User: The target is a DUF3006 domain-containing protein from a Marinilabiliales bacterium; the sequence shown may be one domain of it. Target: MNAVIDRISGGTAVLLIGKEEAQVSAPLSELPEGAGEGTWLDISFSINRKLTDEQYRKNRDLLDKIKRKKSGG
The binder is an antibody Fv, a VH paired with a VL, numbered sequentially along each chain. Starting design: VH: QVQLQQSGPDVVRPGVSVKISCKGSGYTFTNFFMHWVKQSHAKSLEWIGVINPRMDSIKYNQKFKGKAAITVDKSSSTAYLELARLTSEDSAIYYCASAPSRTYMDYWGQGTSVTVSS VL: DIVLTQSPATLSVTPGDSVSLSCRASQTVDTLLHWYQQKSHESPRLLIKYASELLSGIPSRFSGSGSGTDFTLSINSVETEDFGMYFCQQSYKLPLTFGAGTKLELK

Computed backbone of the complex, before any changes:
């Protein structure tokens, strides 16, 4: 998906993303080196499976502990 | 060298339409936004709208919806402004202007004079 | 629509004078205010973007300042080539709007 940096102010870049030109702000420090006003970007997203699964695992572990205490009880 | 070359002046009767062209050269046409600006007799400037040629995305000043239509032909690096159902109030100089950002206008065409007379 | 009020409407000066041109916005535009020069029979020319950022090739005697609602274009030691119209333009909110301009002319 394509985007263009529309402006930079105070270390924040405003991007116009996709055909709808959705406006998104991002820290300039998180953008590729050399990026500036008028720079076109390729954007892709990927799911952070580790962080996502870790949260689900923690929630399930808590529920299992609660169930075991009630049963032993 | 970025250059924007506009079509020549038009003198037309009320009620007809005109189509102004703006050919860009010296840059990648689809990487820059193209604005259209009206300058009337009082020298006031009015923003008509902007097109993103890469995305075919257009934003209009609401005042000009129904009056103005902005299009591009990417293969010829040319933007167009069509003005419909002209009245004497449409008599003005019309500019195209290009920039890498949608927020300002860096490179300007020479202007196209439109005169509506009976 | 954001209204930009420029003052004075006309500024008559002698070459060598230093001048300030005012642009006041009807609501905050942060620093999203840009300045253009238009000489007689010419297209506008971008001088300053984002209130204070001077474009390449523009003489250093031009400078801009301000944020929010009050903005100033300054010319230190006006030269004869500087006479003409000056417009401010905001890009904080659509539609983009211009001030009515200040005419800089020979006294």
Where does the Fv sit, and what holds it there?

Expert: In the model, it covers strand residues Asn2, Val4, Asp6, Arg7, Leu16, Glu21, Gln23, Gly38 and Trp40, plus loop residues Gly18, Lys19 and Glu37. So the target offers a few greasy patches ringed by charge, much of it acidic. VH does most of the work. Phe33 packs against target Val4 and Leu16, Met55 lies over Asn2, Gly18, Lys19 and Trp40, and Arg102 forms a salt bridge with Glu21. Asn52 and Ser57 hydrogen-bond to Glu21, Ser101 to Asp6, and Tyr104 to Glu37. From VL, Lys49 pairs with Glu37, while Leu32 and Tyr50 rest on Arg7. Structures and outcomes alike are computed, by comparing a prediction model's scores for each interface; nothing here is measured.

User: Take the first candidate, with the edit asparagine 31 to methionine in CDR-H1 of VH. Is it tolerated without loss of affinity?

Expert: No, affinity is predicted to be lost, so the starting design remains the working design. Asn31 packs on target Trp40 and hydrogen-bonds to it through its own backbone. Met31 keeps the packing but not the hydrogen bond, and that loss probably explains the drop.

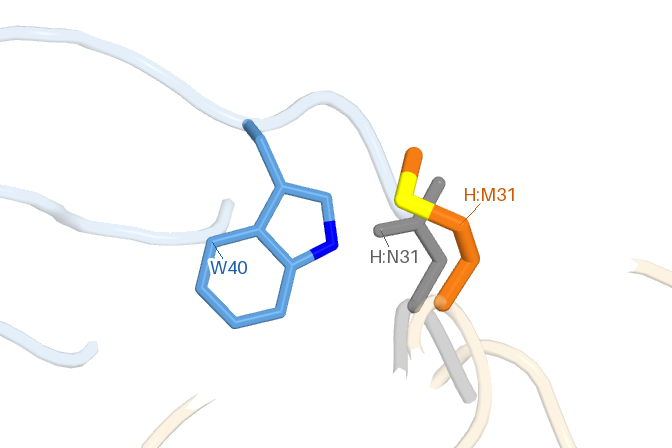
VH asparagine 31 to methionine beside target Trp40, with the old side chain gray, the new one orange and the target blue. Only one of the repeated predictions is pictured each time, with dashes for its possible hydrogen bonds; a bond that most other predictions lack is treated as absent in the text.

User: In CDR-H2 of VH, what consequence does arginine 54 to lysine have for binding to the target?

Expert: None that the predictions can see; binding is about unchanged, and the edit is not carried forward. Arg54 packs on target Trp40, and so does Lys54. Both side chains are long and positively charged, which probably makes them interchangeable here.

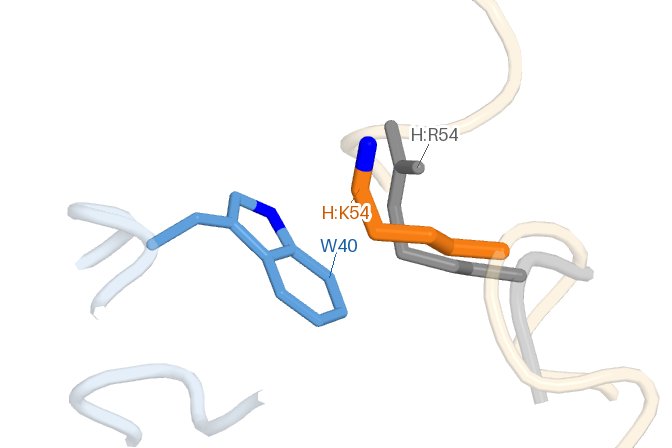
VH arginine 54 to lysine beside target Trp40.

User: With threonine 103 to asparagine, in CDR-H3 of VH, is binding tightened or loosened?

Expert: Tightened, by the model's reckoning, and Asn103 joins the working design. Thr103 makes only marginal contact with target Asp6 and Arg7. Asn103 hydrogen-bonds to Asp6, at both its side chain and its backbone. Nearby, VH Ser57 also gains a hydrogen bond to the backbone of Lys19. The likely benefit is a polar amide placed where the target has polar groups to meet it.

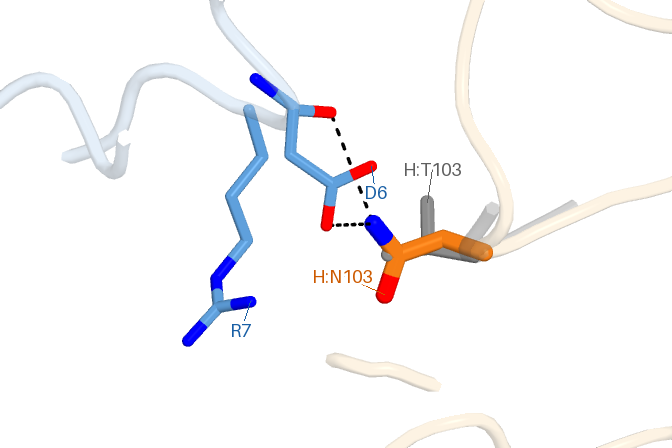
VH threonine 103 to asparagine near target Asp6 and Arg7.

User: The next candidate carries three VH edits: asparagine 31 to leucine, serine 101 to tryptophan and tyrosine 104 to arginine. Is binding to the target diminished?

Expert: No, it is predicted to be undiminished, though no better either, so the working design stands. Leu31 keeps both the packing and the backbone hydrogen bond to Trp40. Trp101 gives up Ser101's hydrogen bonds to Asp6 and packs on Asp6, Glu37 and Gly38 instead. Arg104 forms a salt bridge with Glu37, but VL Lys49 loses its own. Gains and losses may simply offset, and the three effects can't be separated.

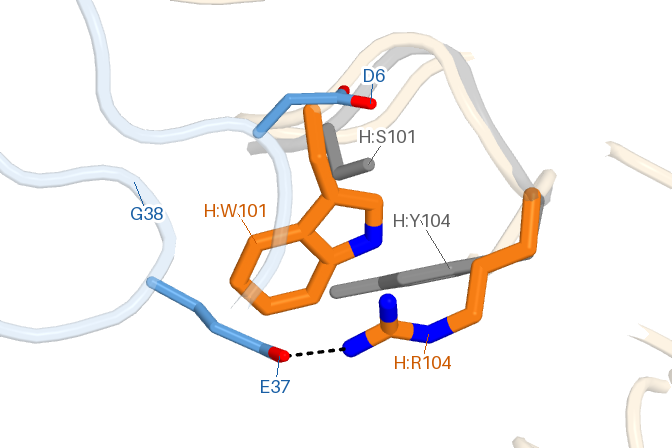
VH serine 101 to tryptophan and tyrosine 104 to arginine, with target Asp6, Glu37 and Gly38.

User: Would methionine 55 to glutamate, in CDR-H2 of VH, help or hurt the interaction?

Expert: Neither, really; predicted binding is about the same, and Met55 stays. Met55 packs on target Asn2, Gly18, Lys19 and Trp40. Glu55 still covers Gly18 and Lys19 and hydrogen-bonds to Asn2, but it leaves Trp40, and VH Ser57 loses its hydrogen bond to Lys19. It looks like an even trade of greasy contact for polar contact.

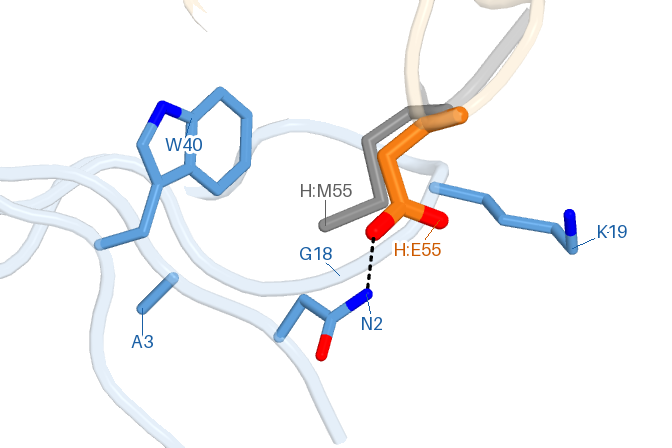
VH methionine 55 to glutamate, with target Asn2, Ala3, Gly18, Lys19 and Trp40.

User: Is serine 57 to alanine, also in CDR-H2, tolerated without loss of affinity?

Expert: Yes, and affinity is even predicted to improve, so Ala57 enters the working design. The contacts don't explain why. Ser57 hydrogen-bonds to target Glu21 and to the backbone of Lys19; Ala57 can do neither and keeps only the packing on Glu21. Those hydrogen bonds were perhaps worth little, but that is a guess.

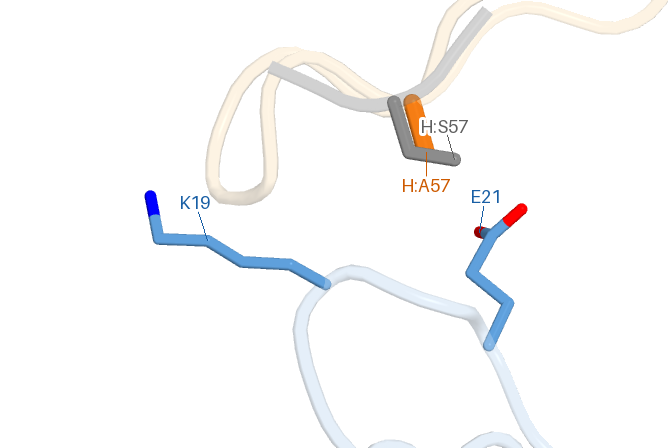
VH serine 57 to alanine near target Lys19 and Glu21.

User: What consequence does arginine 102 to isoleucine, in CDR-H3 of VH, have for binding?

Expert: Binding is predicted to become weaker, and Arg102 is kept. Arg102 packs on target Leu16, forms a salt bridge with Glu21 and hydrogen-bonds to Asp6 through its backbone. Ile102 retains only the backbone bond. VH Lys59 picks up a salt bridge with Glu21, apparently without making good the loss. An uncharged side chain cannot pair with an acidic residue, which likely matters here.

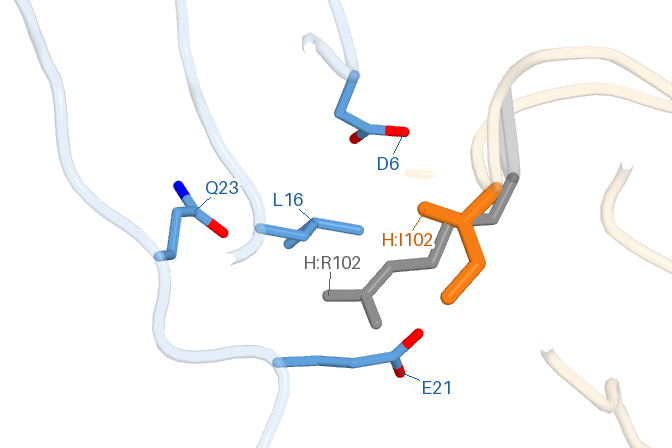
VH arginine 102 to isoleucine, with target Asp6, Leu16, Glu21 and Gln23.

User: Arginine 54 to lysine comes round again, now with Asn103 and Ala57 in place. Is binding tightened or loosened?

Expert: Seemingly neither, as before; the predicted change is negligible and Arg54 stays. Both side chains pack on target Trp40, so the new surroundings don't appear to alter the equivalence of these two positive residues.

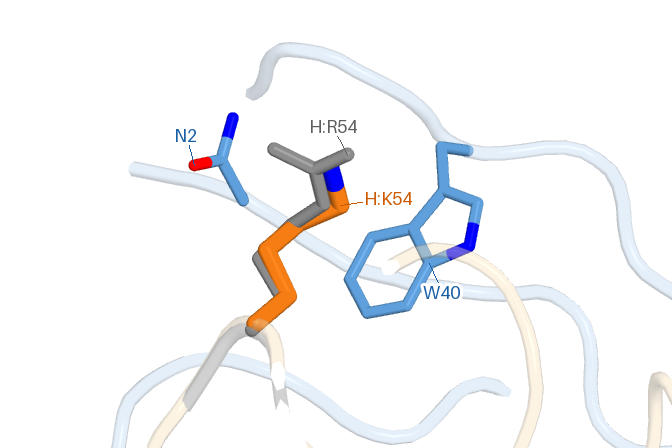
VH arginine 54 to lysine, with target Asn2 and Trp40.

User: Now combine arginine 54 to lysine and methionine 55 to glutamate in VH with leucine 94 to phenylalanine in CDR-L3 of VL. Is binding diminished?

Expert: No; it is predicted to be enhanced, and all three edits are carried forward. Lys54 now reaches target Asn2 as well as Trp40. Glu55 hydrogen-bonds to Asn2 and forms a salt bridge with Lys19, a pairing of opposite charges that may help. VL residue 94 has no steady target contact before or after. The two VH edits were each about neutral alone, on earlier working designs, and the VL edit has not been tried alone, so the gain belongs to the set.

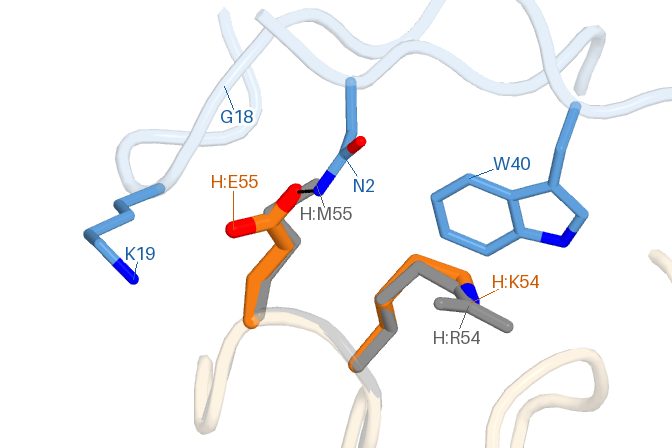
VH arginine 54 to lysine and methionine 55 to glutamate, with target Asn2, Gly18, Lys19 and Trp40.

User: From that working design, would lysine 54 to phenylalanine in VH help or hurt?

Expert: Hurt, according to the prediction, so Lys54 remains. Phe54 still packs on target Asn2 and Trp40, but VH Glu55 loses its hydrogen bond to Asn2. The positive charge is gone too, and since arginine and lysine performed alike here, that charge may be what the site favors.

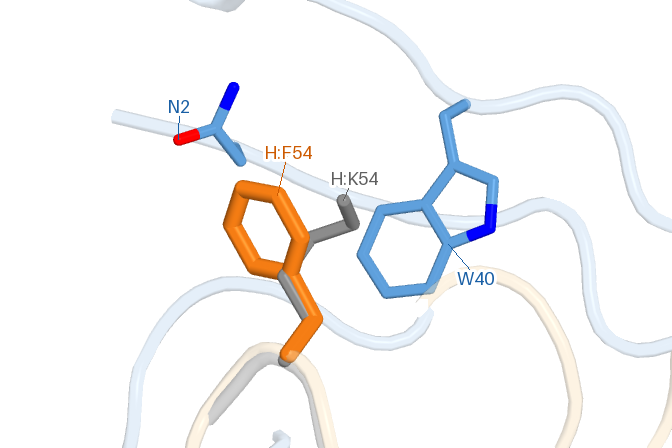
VH lysine 54 to phenylalanine beside target Asn2 and Trp40.

User: Is tyrosine 104 to histidine, in CDR-H3 of VH, tolerated without loss of affinity?

Expert: Yes, tolerated, with affinity predicted to be about unchanged; the working design keeps Tyr104. Tyr104 both packs on target Glu37 and hydrogen-bonds to it. His104 keeps the hydrogen bond and loses the packing, so the polar contact may be the part that counts.

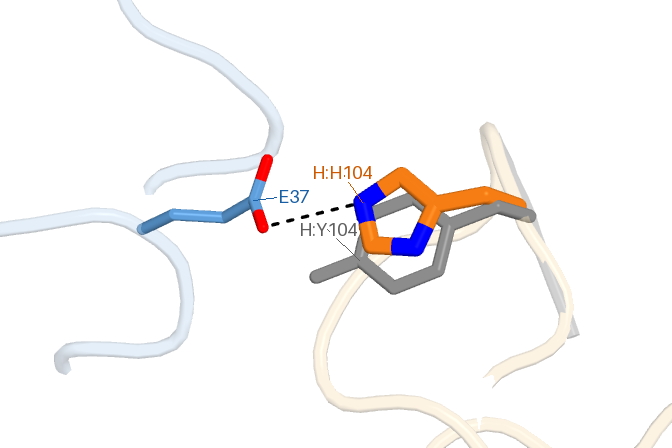
VH tyrosine 104 to histidine beside target Glu37.

User: Another triple in VH: lysine 54 to arginine, glutamate 55 to methionine and asparagine 103 to tyrosine. What consequence does it have?

Expert: Binding is predicted to become much weaker, and none of the three is kept. The model finds no reliable placement for this candidate, so there are no new contacts to read. What is at stake is Lys54 on Asn2 and Trp40, Glu55's bonds to Asn2 and Lys19, and Asn103's hydrogen bonds to Asp6. Arg54 and Met55 sat in earlier working designs, which casts some suspicion on the bulkier Tyr103, but no candidate isolates it.

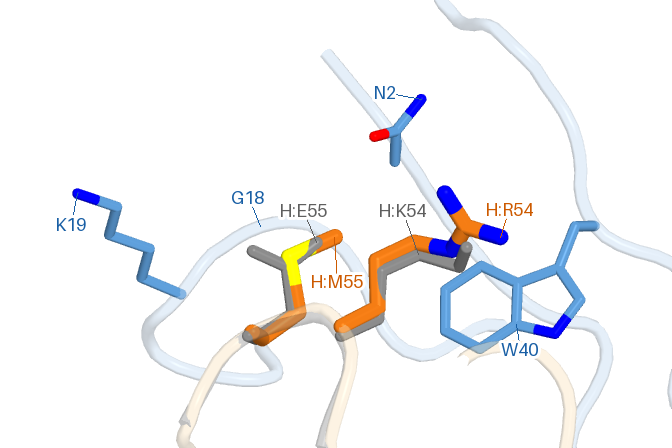
VH lysine 54 to arginine and glutamate 55 to methionine, with target Asn2, Gly18, Lys19 and Trp40.

User: With proline 100 to tryptophan, in CDR-H3 of VH, is binding tightened or loosened?

Expert: Loosened, by the prediction, so Pro100 stays. Pro100 only grazes target Val4 and Gly38, whereas Trp100 packs on Glu37 and Gly38. Yet Ser101 loses its hydrogen bond to the Asp6 side chain, and Arg102 loses its backbone bond to Asp6. The large ring probably gains surface at its neighbors' expense.

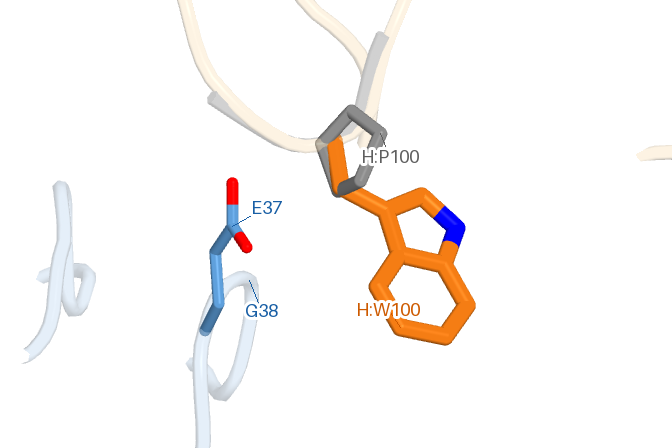
VH proline 100 to tryptophan, with target Glu37 and Gly38.

User: Is binding diminished in the asparagine 52 to tyrosine variant, in CDR-H2 of VH?

Expert: Yes, and by a large margin in the predictions; Asn52 is retained. Asn52 hydrogen-bonds to target Glu21. With Tyr52 the model settles on no dependable pose, so its contacts are unknown. Tyrosine is much larger than asparagine, and a lack of room is a plausible cause.

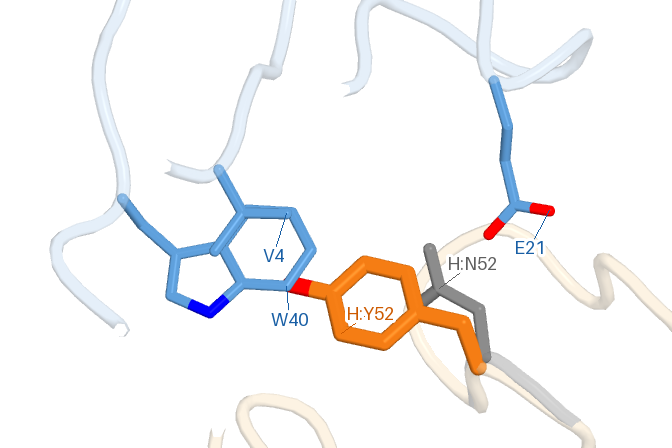
VH asparagine 52 to tyrosine laid onto the earlier design's pose, with target Val4, Glu21 and Trp40.

User: Would phenylalanine 33 to tyrosine, in CDR-H1 of VH, help or hurt?

Expert: Hurt, the predictions say, and Phe33 stays. Phe33 packs on target Val4 and Leu16. Tyr33 keeps Val4 and gains a hydrogen bond to Glu21, but leaves Leu16. Elsewhere in VH, Glu55 loses its salt bridge with Lys19, and Ser101 and Arg102 each lose a hydrogen bond to Asp6. A polar hydroxyl probably suits this greasy patch poorly.

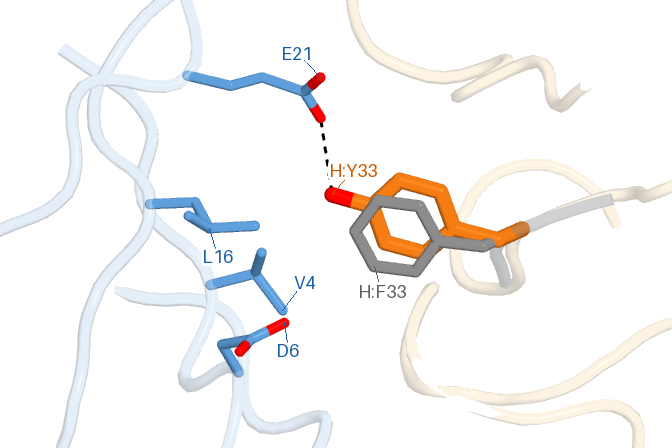
VH phenylalanine 33 to tyrosine, with target Val4, Asp6, Leu16 and Glu21.

User: Consider glutamate 55 to tyrosine, serine 101 to tyrosine and tyrosine 104 to arginine, all in VH. Are they tolerated together?

Expert: No, affinity is predicted to be lost, and the working design is unchanged. Tyr55 still packs on target Gly18 and Lys19 but drops Glu55's hydrogen bond to Asn2 and salt bridge with Lys19. Tyr101 packs on Asp6 and Glu37 without Ser101's hydrogen bonds. Arg104 does form a salt bridge with Glu37. The lost polar contacts probably outweigh that, though the edits can't be judged singly.

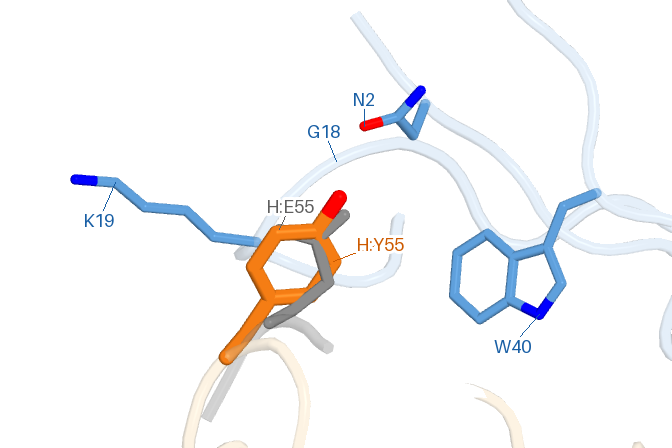
VH glutamate 55 to tyrosine, with target Asn2, Gly18, Lys19 and Trp40.

User: Which design is the overall best, then?

Expert: It is the working design that came out of the lysine 54, glutamate 55 and VL phenylalanine 94 combination, which also carries Asn103 and Ala57. It is predicted to bind far better than the start, with moderate confidence in the modelled interface. Final design: VH: QVQLQQSGPDVVRPGVSVKISCKGSGYTFTNFFMHWVKQSHAKSLEWIGVINPKEDAIKYNQKFKGKAAITVDKSSSTAYLELARLTSEDSAIYYCASAPSRNYMDYWGQGTSVTVSS VL: DIVLTQSPATLSVTPGDSVSLSCRASQTVDTLLHWYQQKSHESPRLLIKYASELLSGIPSRFSGSGSGTDFTLSINSVETEDFGMYFCQQSYKFPLTFGAGTKLELK

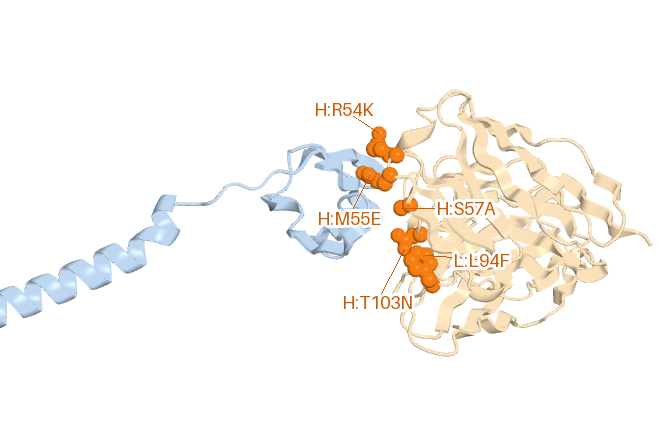
The whole final complex, target pale blue and binder pale orange, with the side chains that differ from the start as orange spheres.

User: What does this target want from a binder?

Expert: The predictions favor a VH that answers each patch in kind. Against acidic Glu21, keep Arg102 for its charge and compact Asn52 for its hydrogen bond; Ala57 is enough beside them. At Asp6, small polar side chains do well: Asn103 is the clearest gain, and Ser101 adds hydrogen bonds, although large aromatics at 101 were tried only in mixed sets, with uneven results. Over Val4 and Leu16, purely greasy Phe33 is preferred to tyrosine.

Near Trp40, position 54 favors a positive chain, lysine or arginine, over phenylalanine. Asn31 does better than methionine there, while leucine was seen only in company. Glu55 can engage Asn2 and Lys19, though its benefit appeared only in a combination. Facing Glu37, position 104 accepts tyrosine or histidine, and VL adds Lys49 and Tyr50, neither tested by an edit.

What to avoid is bulk at positions 52 and 100, and loss of charge at 102. Extra packing alone is a poor guide: Trp100 gained surface and was still predicted to bind less well.